# Side-chain choices for a nanobody against a Thermoactinomycetaceae immunity protein

The site on this Immunity protein 30 domain-containing protein from Thermoactinomycetaceae posed a problem of mixed chemistry. Its helices presented tyrosines and small nonpolar residues among lysine, arginine and aspartates, next to a glycine-proline loop. A binder had to cover the nonpolar surface without leaving charged groups deprived of both water and a partner.

Target sequence: MNCLYSRLKRLLEITESEEYDIDSRNYPLLEKKCEAMIGEIRGYLETSASKDEIEDIIKSYPAIVYLLRVDLAFDLFHQAFMLGSLDKDVIIAFARFIYAYGPDWDEESKRIEEFVAENKLEEAVKIALSVKYD

Starting nanobody sequence: EVKLVESGGGLVQPGGSLRLSCAASGFTGIVIADGWYRQTPGKQRDLVADIRFGGATNYGDSVKGRFTISRDNTKNTVYLQMNSLKPEDTAVYYCARLFSEGFHGTVYWGQGTQVTVSS

In silico complex, binder last:
Amino acid sequence: MNCLYSRLKRLLEITESEEYDIDSRNYPLLEKKCEAMIGEIRGYLETSASKDEIEDIIKSYPAIVYLLRVDLAFDLFHQAFMLGSLDKDVIIAFARFIYAYGPDWDEESKRIEEFVAENKLEEAVKIALSVKYD
Amino acid sequence: EVKLVESGGGLVQPGGSLRLSCAASGFTGIVIADGWYRQTPGKQRDLVADIRFGGATNYGDSVKGRFTISRDNTKNTVYLQMNSLKPEDTAVYYCARLFSEGFHGTVYWGQGTQVTVSS
């Protein structure tokens, strides 16, 4: 069992529920619970998650990074690359992910895909690491 | 089977308006971006507008301020509101969808709808 996936799945069960709606009476409690869960997931990412664990999630469930809060999705990718991932599928997933959030990253997305097409994976990851969410 | 179907094209006088619709069916998953492109004979398809997963929009320079892209996720439909139409807007308009169907995503195209702006 992938421990990181189990944690992400529990978070998504809340954030994808009908009660996770700003107009719902339970929303403040659910939001507070989700913030605590995100903190725990970040702790796990930083101290315990392996490169293979993160790669497996992204490759097996490519939609997951679009369902997560965007900053947490960035943390997933960033940690994989910091741990040394050169997986083509993960790198392309990142290029598409930053493209999805607007034109500000279009040049980086394009350059990453071009380097992957040339099998220059370390150059692609160098660009990926230069993209910061904030 | 995934499918994109454009509608709403036609003949309109300069200064007029049209609303294009792109009805999507068969897609089960994350849509990375939807867009409208246009093509005149002998030329490449040009970006008109796109709308990204995160809601950001992007427009070609020649249509900024006149065209608006929007998306209704409950109807799985993308719209292009075209105002202040000019003869140079005459083209076949194509809907395109970048869909998360693997690590790279796949671009799907509709069959196109003709827009003609003429007196």
């Amino acid at each position: 069992m992938n421990c990181l996936y189990s944690r992400l799945k529990r978070l998504l069960e809340i954030t994808e529920s009908e009660e996770y709606d700003i107009d719902s009476r339970n929303y403040p409690l659910l939001e507070k619970k989700c913030e605590a869960m995100i903190g725990e997931i970040r702790g796990y990412l930083e101290t315990s998650a392996s490169k293979d664990e993160i790669e497996d999630i992204i490759k097996s469930y490519p939609a997951i990074v679009y369902l997560l809060r965007v900053d947490l999705a960035f943390d997933l990718f960033h940690q994989a690359f910091m741990l040394g991932s050169l997986d083509k599928d993960v790198i392309i997933a990142f290029a598409r992910f930053i493209y999805a959030y607007g034109p500000d990253w279009d040049e980086e997305s394009k350059r990453i895909e071009e380097f992957v097409a040339e099998n220059k994976l370390e150059e692609a990851v160098k660009i990926a690491l230069s993209v910061k969410y904030d | 089977e995934v499918k994109l179907v454009e509608s709403g094209g036609g003949l309109v006088q300069p200064g007029g308006s049209l609303r294009l619709s792109c009805a999507a069916s068969g897609f089960t998953g994350i849509v990375i971006a939807d867009g409208w492109y246009r093509q005149t004979p002998g030329k490449q398809r040009d970006l008109v507008a796109d709308i990204r997963f995160g809601g950001a929009t992007n427009y070609g320079d020649s249509v900024k301020g006149r065209f608006t892209i929007s998306r209704d996720n409950t109807k799985n439909t993308v719209y292009l509101q075209m105002n202040s139409l000019k003869p140079e807007d005459t083209a076949v308009y194509y809907c395109a969808r970048l869909f998360s169907e693997g690590f790279h995503g796949t671009v799907y195209w509709g069959q196109g709808t003709q827009v003609t702006v003429s007196s």

All structures were computed, and every statement about binding is a prediction drawn from a modelled interface, not a measurement. Residues are numbered sequentially along each chain, not by an antibody scheme. Each variant was made from, and compared with, the working design, meaning the best nanobody up to that point.

1. Phe53Leu changed a CDR2 residue that lay against target Tyr66, Ala100 and Tyr101 and shared a backbone hydrogen bond with Ala100. With this edit, predicted binding weakened, and Phe53 stayed. The variant could not be placed reliably on the target, so its contacts were unknown. Leucine may have been a poor substitute for a flat ring beside the tyrosines.

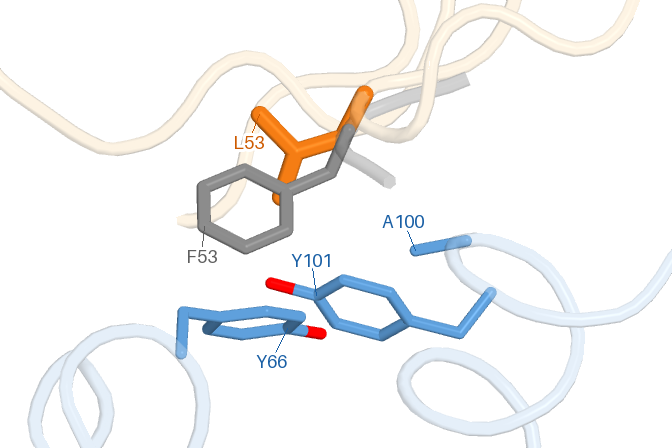
Phe53Leu is shown with the old side chain in gray, the new one in orange, and target Tyr66, Ala100 and Tyr101 in blue. Each close-up shows one of several predicted models, with close polar atoms joined by dashes; a bond that most other predictions lack is treated as absent in the text.

2. Ala56Gly removed a methyl group from a CDR2 residue that grazed target Tyr101, Gly102 and Pro103. The modelled interaction benefited, and the edit entered the working design. Gly56 only brushed target Gly102. Binder Arg52 gained contact with target Pro103, and binder Phe103 with target Pro62, although binder His104 lost its backbone hydrogen bond to target Arg96. Losing the methyl probably let CDR2 settle against the target loop.

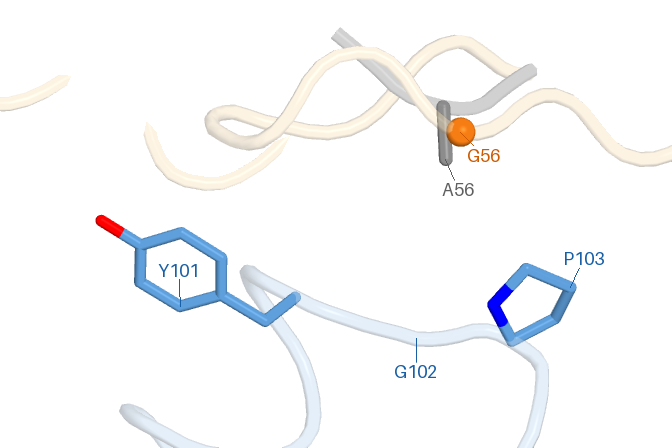
Ala56Gly is shown with target Tyr101, Gly102 and Pro103.

3. Phe103Ser replaced a CDR3 ring that rested on target Lys59, Pro62 and Asp89. Predicted affinity stayed about the same, and the edit was not kept. Serine touched only Asp89 of those residues. Among other shifts, binder Ile30 reached target Leu67 and binder Asp50 formed a hydrogen bond to target Tyr99, while binder Phe53 lost its backbone bond. The ring appeared dispensable, perhaps because gains elsewhere offset its loss.

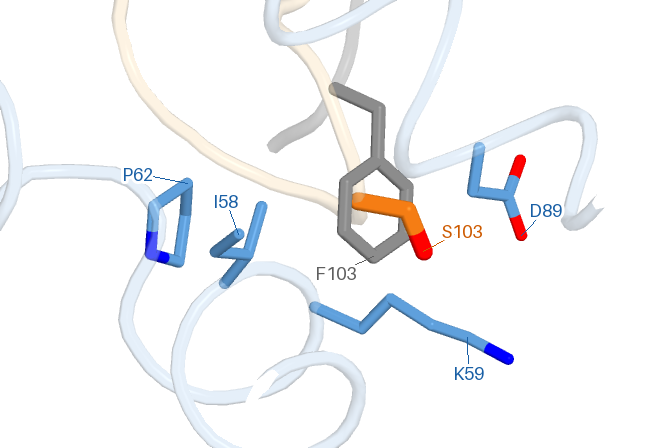
Phe103Ser is shown with target Ile58, Lys59, Pro62 and Asp89.

4. Phe53Trp enlarged the ring that met target Tyr66, Ala100 and Tyr101. The prediction was that this edit would compromise binding, so Phe53 remained. Tryptophan kept the contacts with target Tyr66 and Ala100, including the backbone bond, but lost Tyr101. Aromatic character alone seemed insufficient, with ring size also mattering.

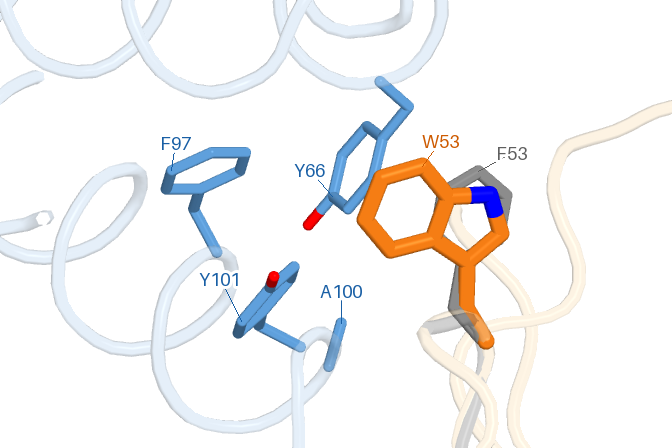
Phe53Trp is shown with target Tyr66, Phe97, Ala100 and Tyr101.

5. Phe53Ile put a β-branched side chain in place of the same ring, beside target Tyr66, Ala100 and Tyr101. This edit greatly weakened predicted affinity and was dropped. No dependable model of the complex emerged. Isoleucine, like leucine, lacks a flat face, and branching next to the backbone may have added to the penalty.

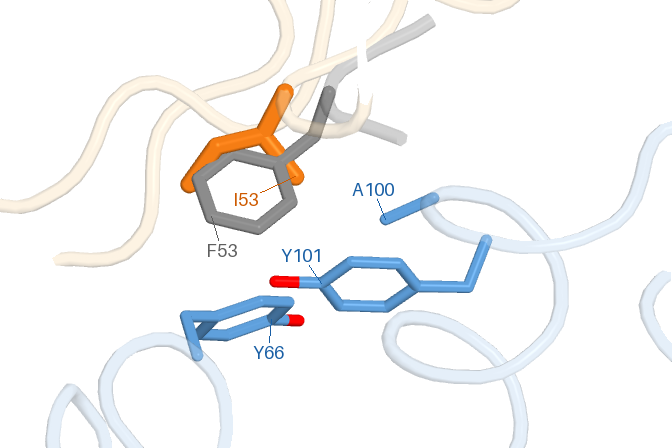
Phe53Ile is shown with target Tyr66, Ala100 and Tyr101.

6. Gly105Ala added a methyl group in CDR3, where glycine had scarcely reached target Arg96. With this edit, predicted binding improved greatly, and Ala105 was carried forward. Alanine packed against the arginine, while binder Phe103 lost contact with target Pro62. The methyl plausibly filled a small gap, and it may also have restrained a flexible loop.

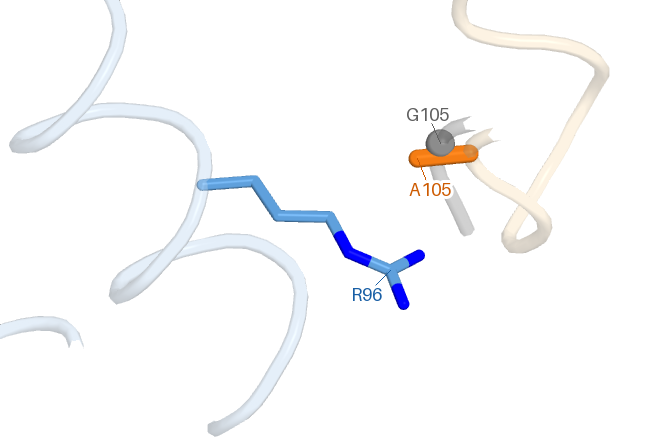
Gly105Ala is shown with target Arg96.

7. Gly56Met introduced a long side chain where glycine lightly touched target Gly102 and Pro103. The modelled interaction suffered badly, and Gly56 was retained. Methionine lay against both residues, and binder Arg52 shifted its packing from target Pro103 to Gly102. The added contact probably came at the cost of disturbing the fit of CDR2.

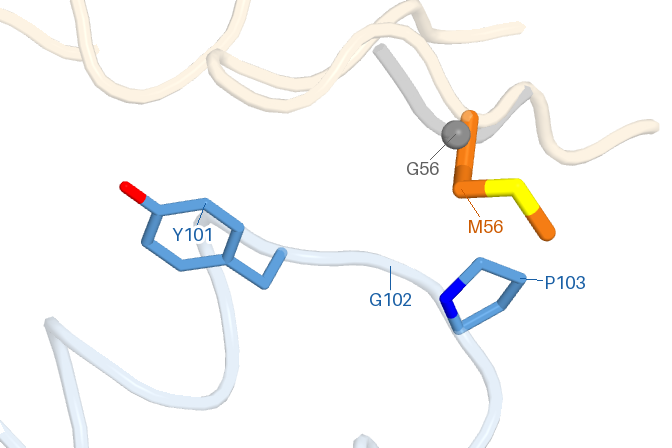
Gly56Met is shown with target Tyr101, Gly102 and Pro103.

8. Ala105Glu placed a negative charge where alanine rested against target Arg96. Predicted affinity fell sharply, so alanine stayed. Glutamate kept the packing and even formed a salt bridge with the arginine, so the contacts alone did not explain the result. One possibility was that the ion pair failed to repay the cost of stripping water from the carboxylate and fixing a longer side chain.

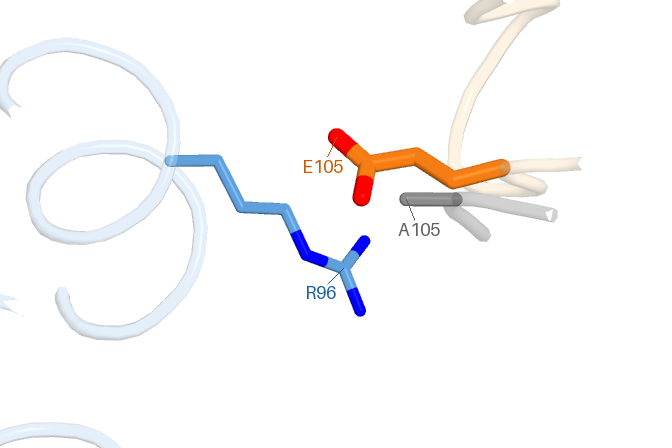
Ala105Glu is shown with target Arg96.

9. Gly56Leu set a branched, nonpolar group where glycine skimmed target Gly102 and Pro103. Binding was predicted to be severely compromised, and the working design was unchanged. The variant had no trustworthy bound position, but the outcome was consistent with a shortage of room beside the target loop.

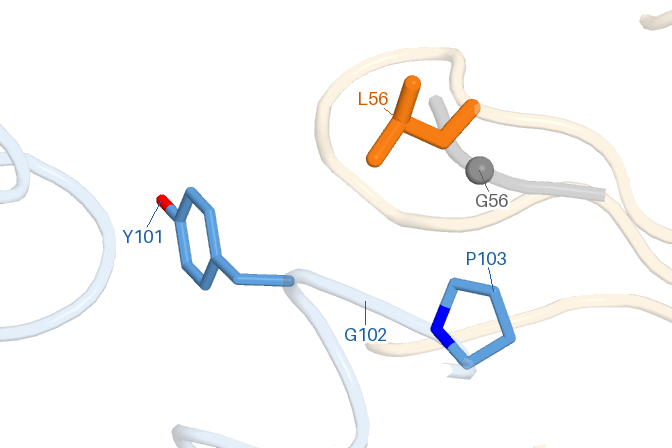
Gly56Leu is shown with target Tyr101, Gly102 and Pro103.

10. Ala33Trp replaced a small CDR1 residue that made only glancing contact with target Tyr99. The edit greatly reduced computed affinity and was set aside. The modelled complex was too uncertain to yield contacts. The indole may have crowded either the target or the nanobody's own neighbouring loops.

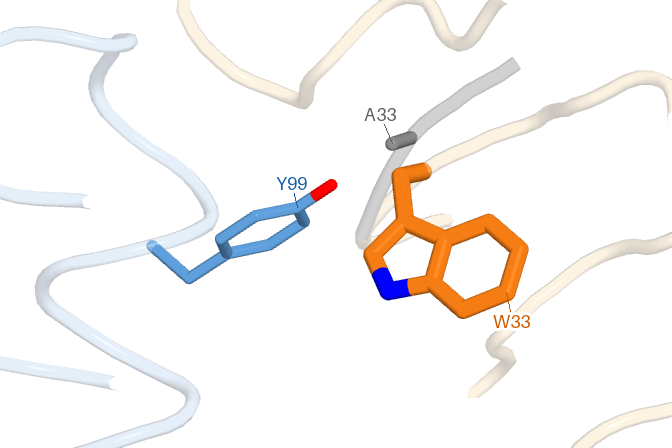
Ala33Trp is shown with target Tyr99.

11. Gly56Asp gave a short acidic side chain to the position that just reached target Gly102 and Pro103. With this edit, predicted binding weakened greatly, and glycine again remained. Aspartate sat against target Gly102. Since alanine, methionine, leucine and aspartate all ranked below glycine, the likely constraint was space or backbone shape more than polarity.

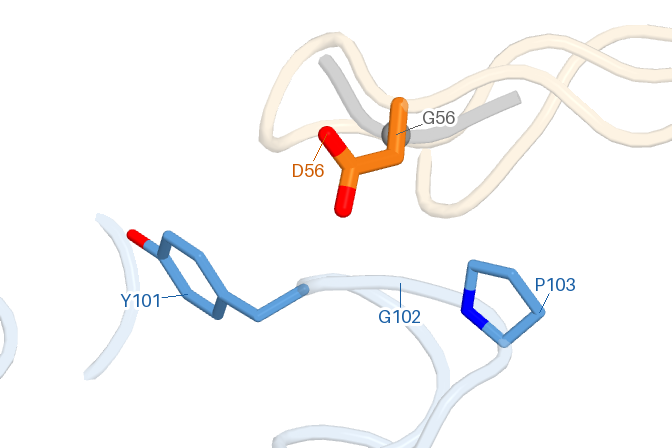
Gly56Asp is shown with target Tyr101, Gly102 and Pro103.

12. Phe103Leu changed a residue that, in the working design, contacted target Lys59 and Asp89 and made a backbone hydrogen bond to target Arg96. The modelled interaction benefited, and the edit was carried forward. Leucine preserved those contacts and added target Pro62. Given that serine had roughly matched phenylalanine, this patch seemed to need no ring, and a compact nonpolar group probably fitted it better.

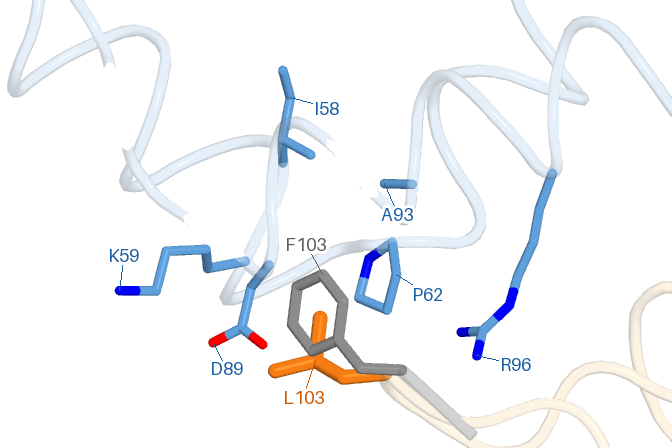
Phe103Leu is shown with target Ile58, Lys59, Pro62, Asp89, Ala93 and Arg96.

13. Gly54Tyr added a ring to a CDR2 residue whose backbone was hydrogen-bonded to that of target Ala100. Predicted affinity went down steeply, and Gly54 was kept. Tyrosine held the bond and reached target Val70, Phe97, Ala100 and Tyr101, but binder Phe53 lost its packing against the latter two. The new ring appeared to compete with its neighbour for the same surface.

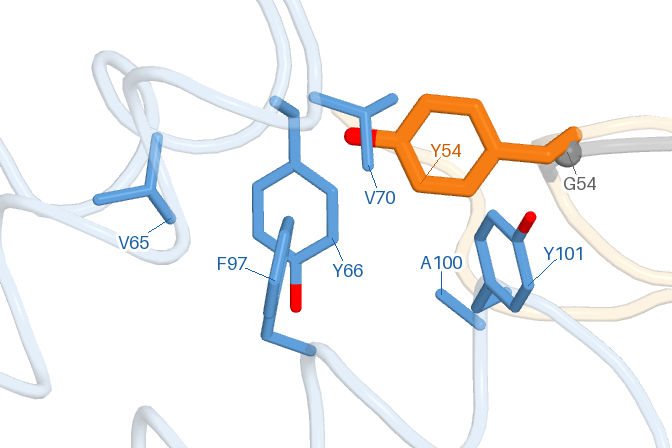
Gly54Tyr is shown with target Val65, Tyr66, Val70, Phe97, Ala100 and Tyr101.

14. Gly54Met put a flexible side chain on the same glycine, the backbone partner of target Ala100. This edit was expected to impair binding severely and was not adopted. No reliable bound arrangement was obtained. Taken with the tyrosine variant, the result suggested that this turn needed glycine's small size or its backbone freedom.

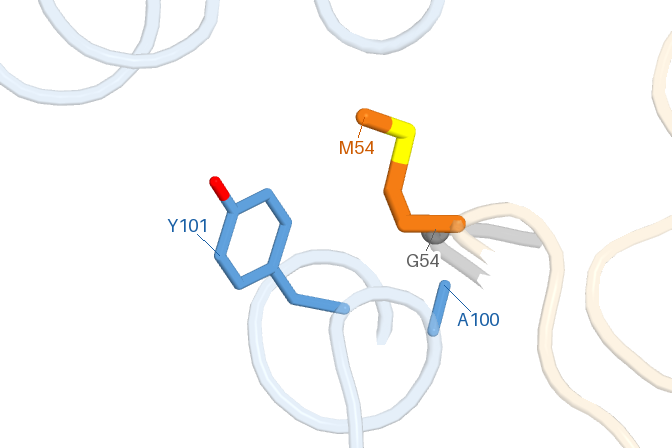
Gly54Met is shown with target Ala100 and Tyr101.

15. Thr57Met altered a CDR2 residue in marginal contact with target Pro103. The edit left predicted affinity essentially as it was, and Thr57 stayed. Methionine made the same faint contact, suggesting that this side chain lay largely outside the interface.

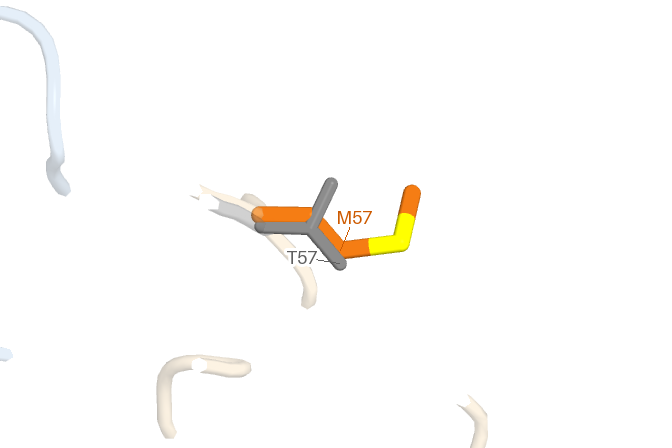
Thr57Met is shown with no target residue near enough to be drawn.

The best design overall combined Ala56Gly, Phe103Leu and Gly105Ala, and its predicted binding was far better than that of the starting nanobody.

Final sequence: EVKLVESGGGLVQPGGSLRLSCAASGFTGIVIADGWYRQTPGKQRDLVADIRFGGGTNYGDSVKGRFTISRDNTKNTVYLQMNSLKPEDTAVYYCARLFSEGLHATVYWGQGTQVTVSS

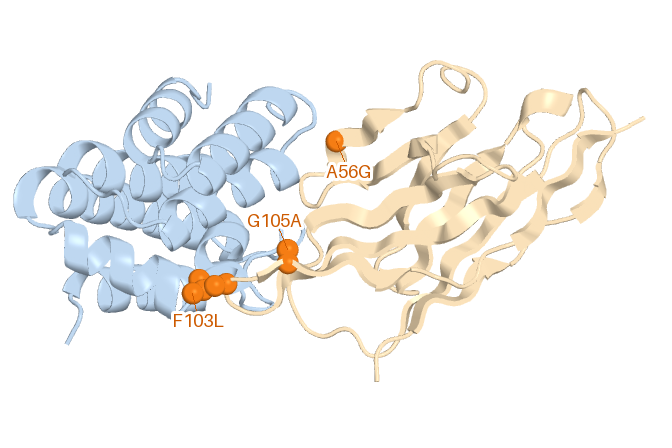
The whole final complex is shown with the target in pale blue, the binder in pale orange, and the side chains that differ from the start as orange spheres.

The predictions favored a binder centred on target Tyr99, Ala100 and Tyr101. In CDR2, binder Phe53 and Gly54 made backbone hydrogen bonds to target Ala100, while binder Arg52 bonded to the backbone of target Tyr99 and formed a salt bridge with target Asp106. Binder Ile30, Ile32, Asn58 and Leu98 supplied the surrounding packing, although they, like Arg52, were never varied.

Among the residues tried, the models preferred phenylalanine at binder position 53 and glycine at 54 and 56. In CDR3 they preferred leucine at 103, against target Lys59, Pro62 and Asp89, and alanine at 105, against target Arg96. They disfavored an aliphatic side chain or a larger ring at binder position 53, bulk at 33 or 54, every side chain tried at 56, and glutamate at 105, even when an edit brought extra packing or a salt bridge.